# Varying a minibinder against a RelE/ParE family toxin

The target is a type II toxin-antitoxin system RelE/ParE family toxin from Bacillota.

Target sequence: MVEYLQIIYAKSAIKAISALERSIKQRIKEGIEGLTKVPPIGDIKQLQGYDSVTYRLRIGKYRVLYWYSIINEEQVLIIKDIGSRGDIYK

Starting binder sequence: SLVEKAVEKFIDYMLSLMGKPNIFSIGPPLSALSKKSRKEIKKEVKRFKKRLEKAEKKAKREGLSDEEFENDLLSAFEDFQIAVAKIKIKDKNQ

This is the structural model for those sequences.
């Protein structure tokens, strides 16, 4: 049965990750892995003002903007953006 | 060339995000997937590499800006990760 959650990175998230130092990438990876747990692990808040139910994961000074979607009838995790505190909420 | 090296590094980084060495992928490693699914993923990797080669040739031929070239690469990777996700989802439902 379903034992894991596929992760899809949007263009903006890929671009943000590619610009980060390796140690920061590793911290972000660990945080995103926590989101795939049941229940999700991390400093999580639901954000207001988005068309879909949208969340933010905080990792030090960085924030990961994410939500859930469906591919082939299975829930997937969409990583929309990664940035520092003031840069990410759009 | 420097462009070729930059493209190779981008591919390696993006593939590592997707599963080699499975940095940002949660789920079974490739060795745990069926033989059929591993073949399908290998085909998708080949398609992705060809698409990156086409993007590089287009960038040279048309004199694309770095931003235009980067966007073509990001689009190729976006499609690739969705294709792989579909294969893995189908495999676990077998």
């Amino acid at each position: 049965m379903v034992e894991y959650l596929q992760i899809i990175y949007a263009k903006s998230a890929i671009k943000a990750i590619s610009a980060l130092e390796r140690s920061i990438k590793q911290r972000i990876k660990e945080g995103i892995e926590g989101l795939t747990k049941v229940p999700p692990i991390g400093d999580i808040k639901q954000l207001q003002g988005y068309d879909s139910v949208t969340y933010r994961l905080r990792i030090g000074k960085y924030r990961v903007l994410y939500w859930y979607s469906i591919i082939n009838e299975e829930q997937v995790l969409i990583i929309k953006d990664i940035g520092s505190r003031g840069d990410i909420y759009k | 060339s420097l462009v070729e090296k930059a493209v190779e590094k981008f591919i390696d980084y993006m593939l590592s995000l997707m599963g080699k060495p499975n940095i940002f992928s949660i789920g079974p490693p490739l060795s745990a997937l069926s033989k059929k699914s591993r073949k399908e993923i290998k085909k998708e990797v080949k398609r992705f590499k060809k698409r990156l080669e086409k993007a590089e040739k287009k960038a040279k031929r048309e004199g694309l800006s770095d931003e235009e070239f980067e966007n073509d690469l990001l689009s190729a990777f976006e499609d690739f990760q969705i294709a792989v996700a579909k294969i893995k989802i189908k495999d676990k439902n077998q």

Every structure and outcome here reflects a computed view of the interface, and none comes from a laboratory measurement.

## Step 1: Ala6Tyr

The starting binder serves as the first reference, the design against which a replacement is judged. Its Ala6, in helix 1, has no steady contact with the target and becomes tyrosine.

The modelled interface improves, and this variant becomes the reference. Tyr6 grazes Ile14 and Lys15 on a target helix. The larger side chain may begin to fill a gap that alanine cannot span, though the contacts are light.

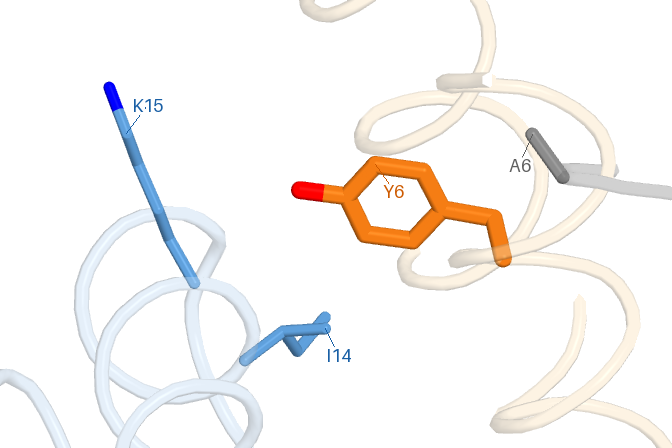
Ala6Tyr near target Ile14 and Lys15, with the old binder laid onto the new pose, the old side chain in gray, the new one in orange and target residues in blue. Only one of the repeated predictions is pictured each time, with dashes for its possible hydrogen bonds; the text goes by what most predictions agree on, which may be fewer bonds.

## Step 2: Glu70Phe

Glu70, in binder helix 3, lies against target Lys15 and forms a salt bridge with it. Phenylalanine takes its place.

The variant is expected to be a weaker binder, so Glu70 stays. Phe70 still rests against Lys15, but a neutral ring cannot form a salt bridge. Contact alone apparently does not make up for the lost charge pairing.

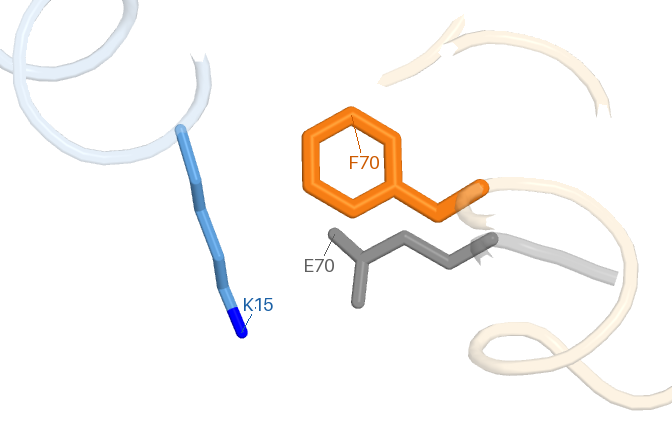
Glu70Phe beside target Lys15.

## Step 3: Gln81Arg

Gln81, in binder helix 3, contacts Ile8 and Tyr9 on a target strand and hydrogen-bonds to the backbone of Tyr9. Here it becomes arginine.

This is predicted to impair binding severely, and the reference is unchanged. The variant cannot be placed reliably on the target, so its contacts are unknown. A long, charged side chain may be hard to accommodate so close to the strand.

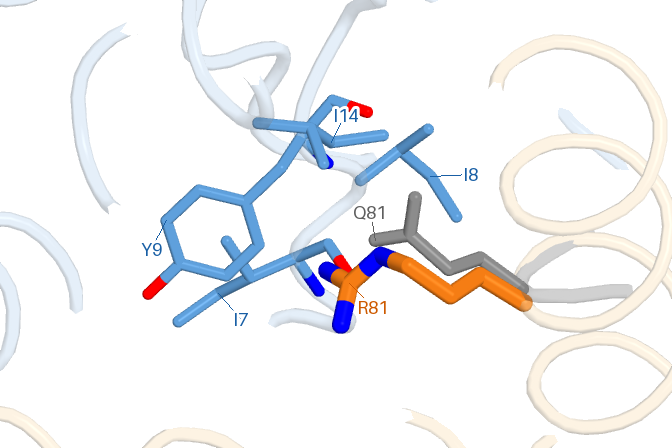
Gln81Arg, laid onto the earlier design's pose, with target Ile7, Ile8, Tyr9 and Ile14.

## Step 4: Phe77Tyr

Phe77, in binder helix 3, sits against target Ile14. Replacing it with tyrosine adds a hydroxyl to the ring.

The replacement is computed to be unfavorable and is dropped. Tyr77 still meets Ile14, so the contacts do not explain the result. One possibility is that the hydroxyl gives up water in a hydrophobic spot without finding a hydrogen-bond partner.

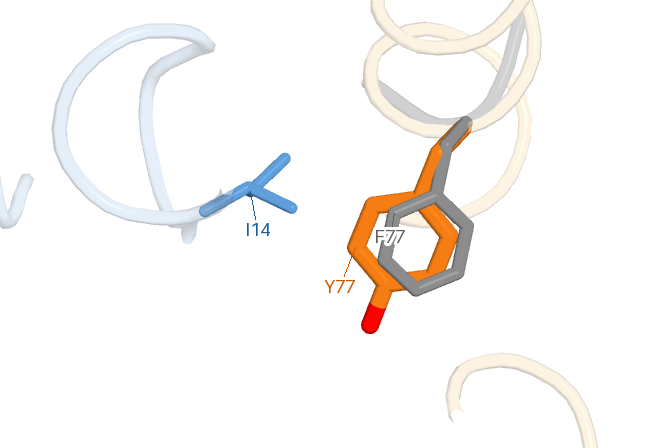
Phe77Tyr beside target Ile14.

## Step 5: Gln81Ile

Isoleucine now replaces binder Gln81, which touches target Ile8 and Tyr9 and hydrogen-bonds to the latter's backbone.

The modelled interface deteriorates sharply, and Gln81 remains. No dependable arrangement of the complex emerges. Isoleucine cannot make the hydrogen bond, and its branched bulk may fit poorly against the strand, but this step cannot tell whether either is responsible.

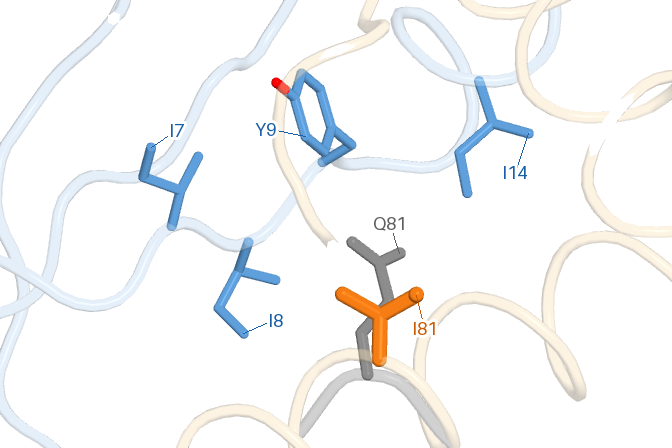
Gln81Ile, laid onto the earlier design's pose, with target Ile7, Ile8, Tyr9 and Ile14.

## Step 6: Lys9Glu

Lys9, in binder helix 1, touches target Ser18 and lies near the like charge of target Lys25. Glutamate reverses the charge on the binder's side.

The result is expected to be a weaker binder and is set aside. Glu9 makes no steady target contact. Binder Asn71 and Glu78 also lose hydrogen bonds to target Lys11, and binder Ile82 parts from target Ile8. Any benefit from removing the repulsion seems to be outweighed by lost contact.

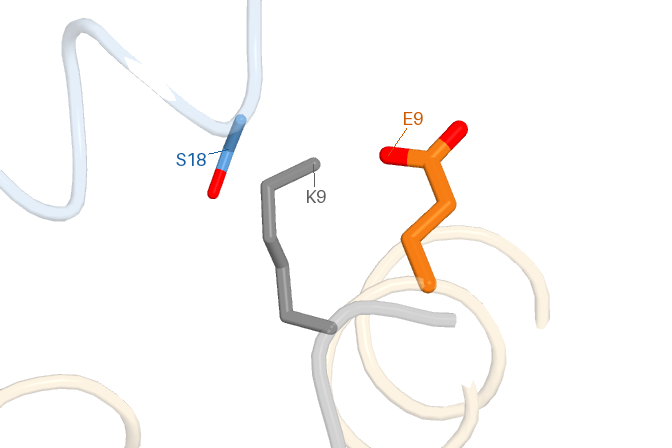
Lys9Glu near target Ser18, with the old binder laid onto the new pose.

## Step 7: Asn22Gln

Asn22, in a binder loop, only brushes target Lys29. Glutamine keeps the amide and extends it by one carbon.

The change is predicted to impair binding, so Asn22 is retained. Gln22 makes faint contact with target Glu33 instead, while binder Glu78 loses its hydrogen bond to the backbone of target Lys11. The local contacts explain little, but the distant loss suggests a shift in how the binder sits.

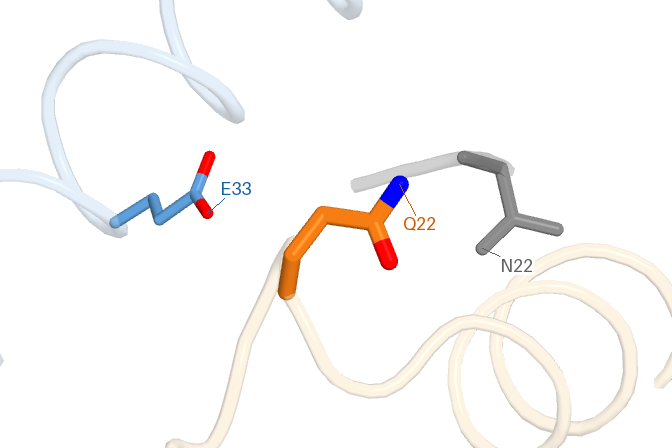
Asn22Gln near target Glu33, with the old binder laid onto the new pose.

## Step 8: Glu70Tyr

Binder Glu70, the salt-bridge partner of target Lys15, is replaced with tyrosine.

This is computed to be strongly unfavorable, and the reference stands. Tyr70 lies along Lys15 and gains a hydrogen bond to target Ser18. However, the salt bridge disappears, as does the hydrogen bond from binder Asn71 to target Lys11. Both aromatic replacements point to the value of a negative charge here, and the additional loss may be why tyrosine costs more.

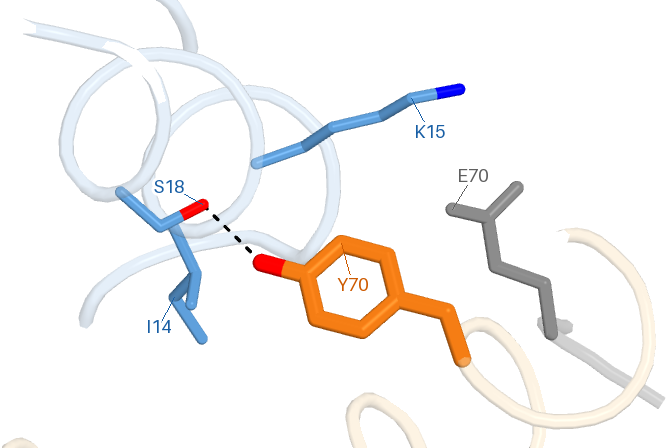
Glu70Tyr with target Ile14, Lys15 and Ser18.

## Step 9: Phe77Lys

Binder Phe77, whose ring rests on target Ile14, becomes a flexible, positively charged lysine.

The modelled interface deteriorates, so Phe77 stays. Lys77 still reaches Ile14, but probably offers it a poorer hydrophobic surface. Together with the tyrosine result, this suggests that the position prefers a wholly nonpolar side chain.

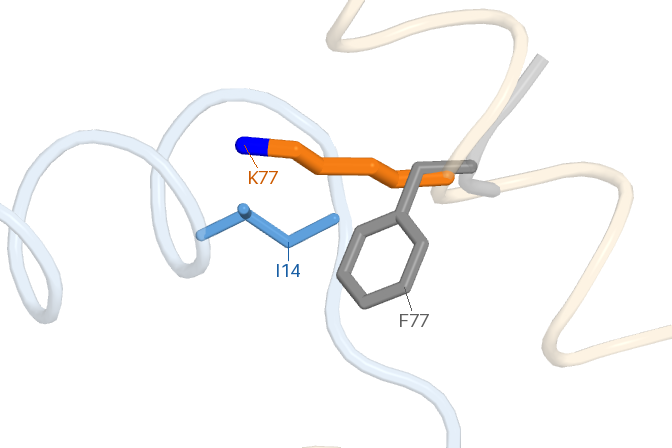
Phe77Lys beside target Ile14.

## Step 10: Ala85Val

Ala85, in binder helix 3, contacts Gln6 on the target strand. Valine adds two methyl groups.

The replacement is predicted to improve binding and joins Tyr6 in the reference. Val85 keeps the Gln6 contact and also reaches target Ile8, while binder Tyr6 settles against target Lys15. Alternate side chains on a strand face the same way, so a modestly larger nonpolar group plausibly fills the space between Gln6 and Ile8.

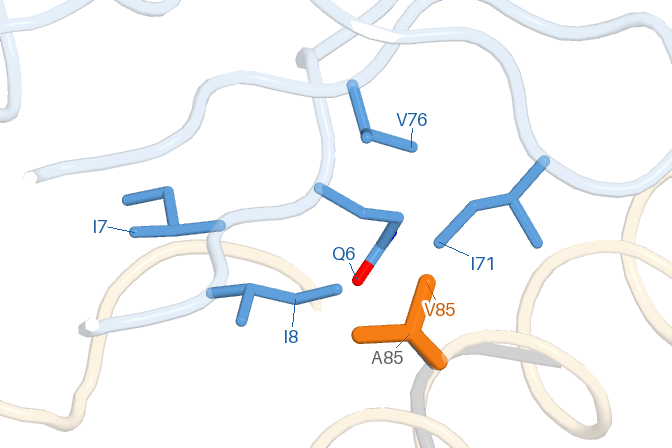
Ala85Val with target Gln6, Ile7, Ile8, Ile71 and Val76.

## Step 11: Ile26Gly

In the reference, Ile26 of the binder loop nestles against target Ile7, Ile32 and Glu33. Glycine removes its side chain.

A weaker binder is expected, and Ile26 is kept. Gly26 only skims target residues Tyr4 through Ile7. Binder Tyr13 gains contact with target Lys25, but binder Tyr6 loosens from target Lys15, and binder Lys9 from target Ile17 and Ser18. Lost hydrophobic bulk and a more flexible loop could both contribute.

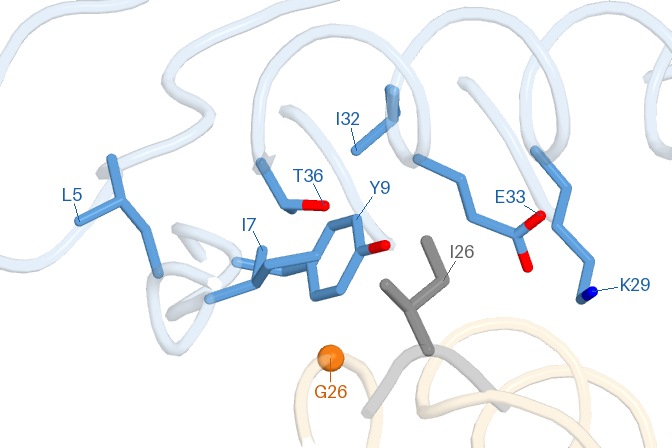
Ile26Gly with target Leu5, Ile7, Tyr9, Lys29, Ile32, Glu33 and Thr36.

## Step 12: Asn22Tyr

Tyrosine replaces Asn22, the binder loop residue in light contact with target Lys29.

The change is computed to be unfavorable and is not carried forward. Tyr22 finds no steady partner. Neighboring Ile23 loses its backbone hydrogen bond to target Tyr9, and both it and binder Lys9 lose contact with target Ile17. Since glutamine also fares poorly, asparagine may matter more for the loop's shape than for what it touches.

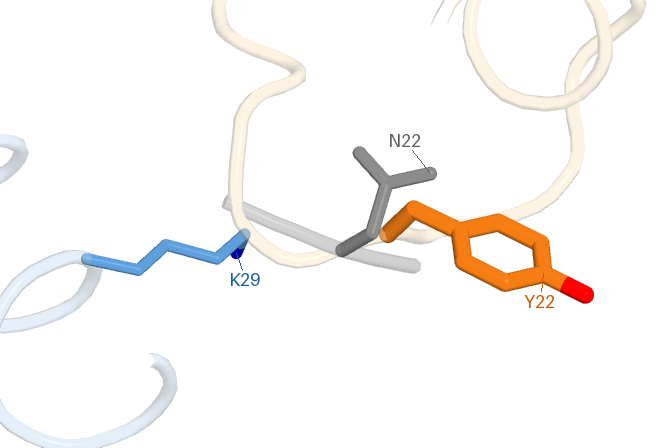
Asn22Tyr near target Lys29.

## Step 13: Lys9Leu

Binder Lys9 now contacts target Ile17 and Ser18, still close to the positive charge of target Lys25. It becomes leucine.

The modelled interface improves, and Leu9 enters the reference. It keeps both contacts without the repulsion. Binder Lys5 gains contact with target Ser18, and binder Tyr6 and Phe24 with target Ile14. In exchange, Phe24 leaves target Ile17, and binder Ile23 and Glu78 lose hydrogen bonds to target Tyr9 and Lys11, respectively. The contrast with glutamate suggests that this site favors nonpolar surface over either charge.

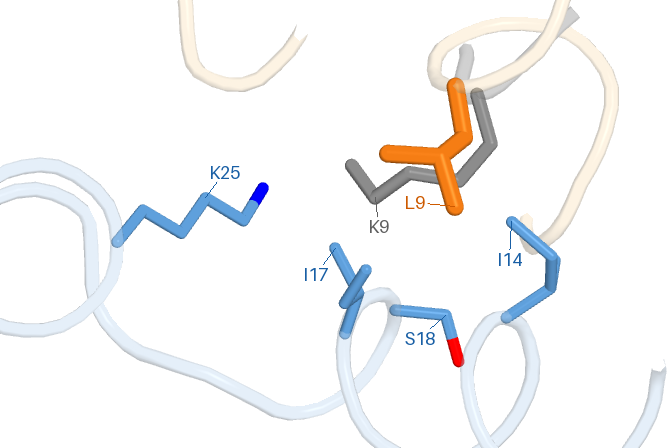
Lys9Leu with target Ile14, Ile17, Ser18 and Lys25.

## Step 14: Phe24Ile

Phe24, in the binder loop, lies against target Tyr9 and Ile14. Its replacement, isoleucine, is also hydrophobic but shorter and branched.

This is predicted to impair binding, so Phe24 remains. Ile24 touches Tyr9 but not Ile14, and binder Leu9 loses target Ile17. Gains along helix 3, including a hydrogen bond from binder Lys88 to target Gln6, do not compensate. The ring's reach probably helps it span the target's strand and helix.

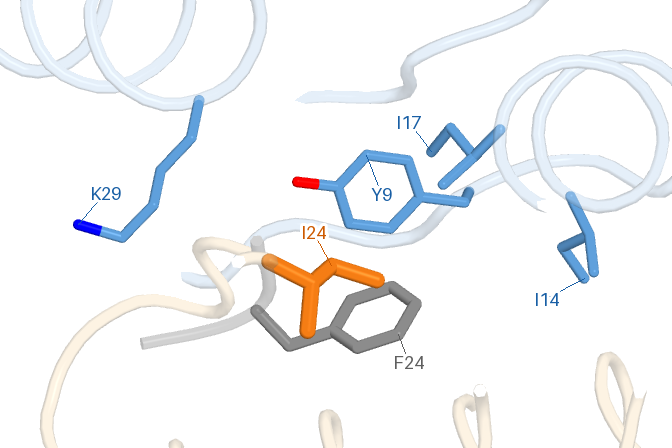
Phe24Ile with target Tyr9, Ile14, Ile17 and Lys29.

## Step 15: Lys88Asn

Lys88, in binder helix 3, leans on target Gln6. It is exchanged for the shorter, neutral asparagine.

Predicted binding is about the same, and the reference keeps Lys88. Asn88 maintains the contact and adds a hydrogen bond to Gln6. Such a bond may bring little net gain when both partners could otherwise bond to water.

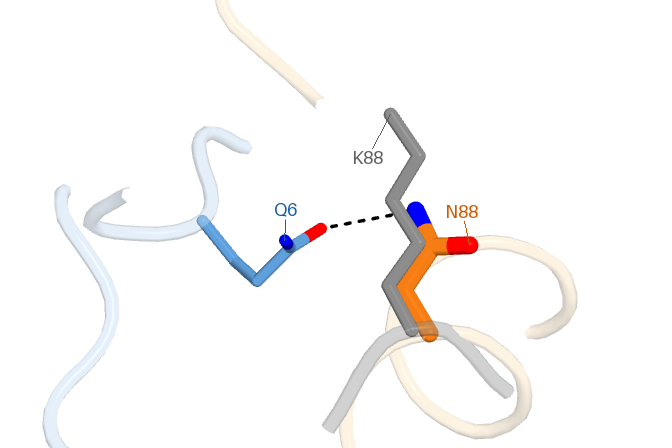
Lys88Asn beside target Gln6.

## Step 16: Gln81Val

Binder Gln81 still contacts target Ile8 and Tyr9 and hydrogen-bonds to the Tyr9 backbone. This time it becomes valine.

The replacement is computed to be roughly neutral, and Gln81 stays. Val81 only grazes target Ile7, Ile8 and Tyr9, while binder Ile23 gains contact with target Ile28, and binder Ile82 with target Ile8. The hydrogen bond thus appears dispensable here. Valine may fit where the larger isoleucine and arginine do not, but the reference has since acquired Val85 and Leu9, so size is not the only difference.

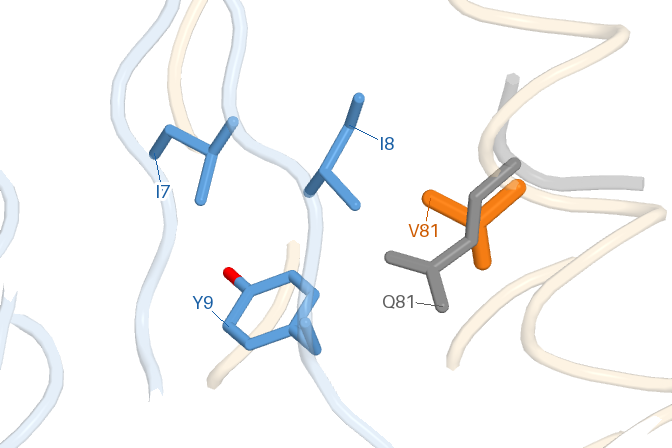
Gln81Val with target Ile7, Ile8 and Tyr9.

## Step 17: Lys92Arg

Lys92, near the end of binder helix 3, forms a salt bridge with target Glu74. Arginine keeps the positive charge.

The modelled interface neither improves nor deteriorates appreciably, so Lys92 is retained. Arg92 preserves the salt bridge and adds a hydrogen bond to the backbone of target Tyr4. Either basic residue seems able to supply the charge pairing, with little benefit from the extra bond.

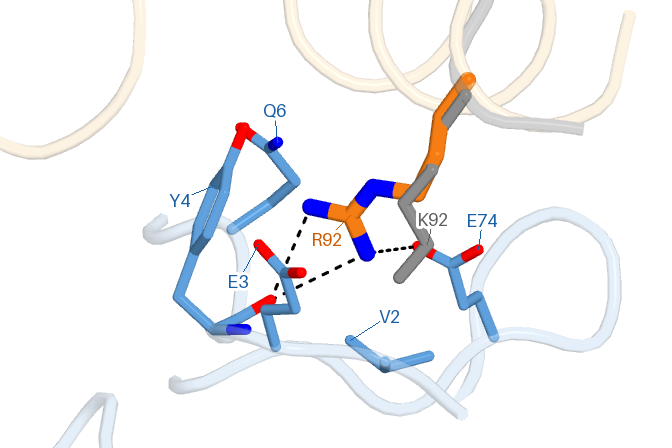
Lys92Arg with target Val2, Glu3, Tyr4, Gln6 and Glu74.

## The resulting design

The best design of the series is the reference from step 13, carrying Ala6Tyr, Lys9Leu and Ala85Val. It is expected to be a much stronger binder than the starting design, and its interface is predicted with confidence.

Final binder sequence: SLVEKYVELFIDYMLSLMGKPNIFSIGPPLSALSKKSRKEIKKEVKRFKKRLEKAEKKAKREGLSDEEFENDLLSAFEDFQIAVVKIKIKDKNQ

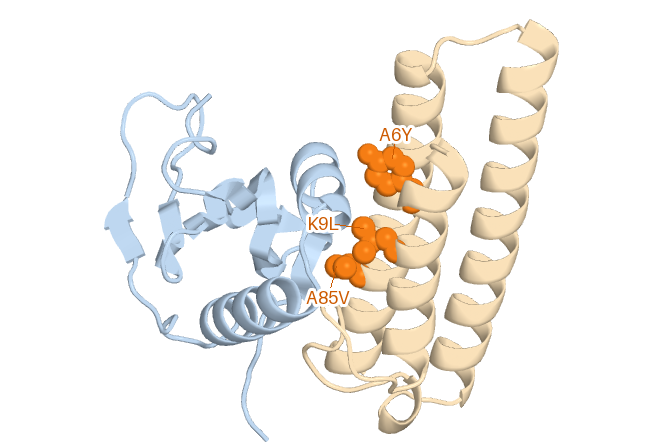
The whole final complex, with the target in pale blue, the binder in pale orange and the side chains that differ from the start as orange spheres.

## What this target wants from a binder

The predictions favor hydrophobic coverage of the target helix around Ile14, Ile17 and Ser18. On the binder, that means tyrosine over alanine at position 6, leucine over a charged residue at 9, and phenylalanine at 24 and 77. Along the target strand, valine at binder position 85 covers Gln6 and Ile8. Binder position 81 accepts glutamine and, at least in the final design, valine, whereas arginine and isoleucine are strongly disfavored in the earlier design where they are tried.

Complementary charges flank these contacts. The predictions favor glutamate at binder position 70, opposite target Lys15, and accept either lysine or arginine at 92, opposite target Glu74. Binder Asn71 and Ser75 also hydrogen-bond to target Lys11, though neither is varied.

The changes to avoid, by these predictions, are aromatic replacements of binder Glu70, polar groups at 77, a shorter side chain at 24, glycine at 26 and larger residues in place of Asn22. An added hydrogen bond is no guarantee of better predicted binding: every retained replacement instead puts a larger or more hydrophobic side chain beside a target isoleucine.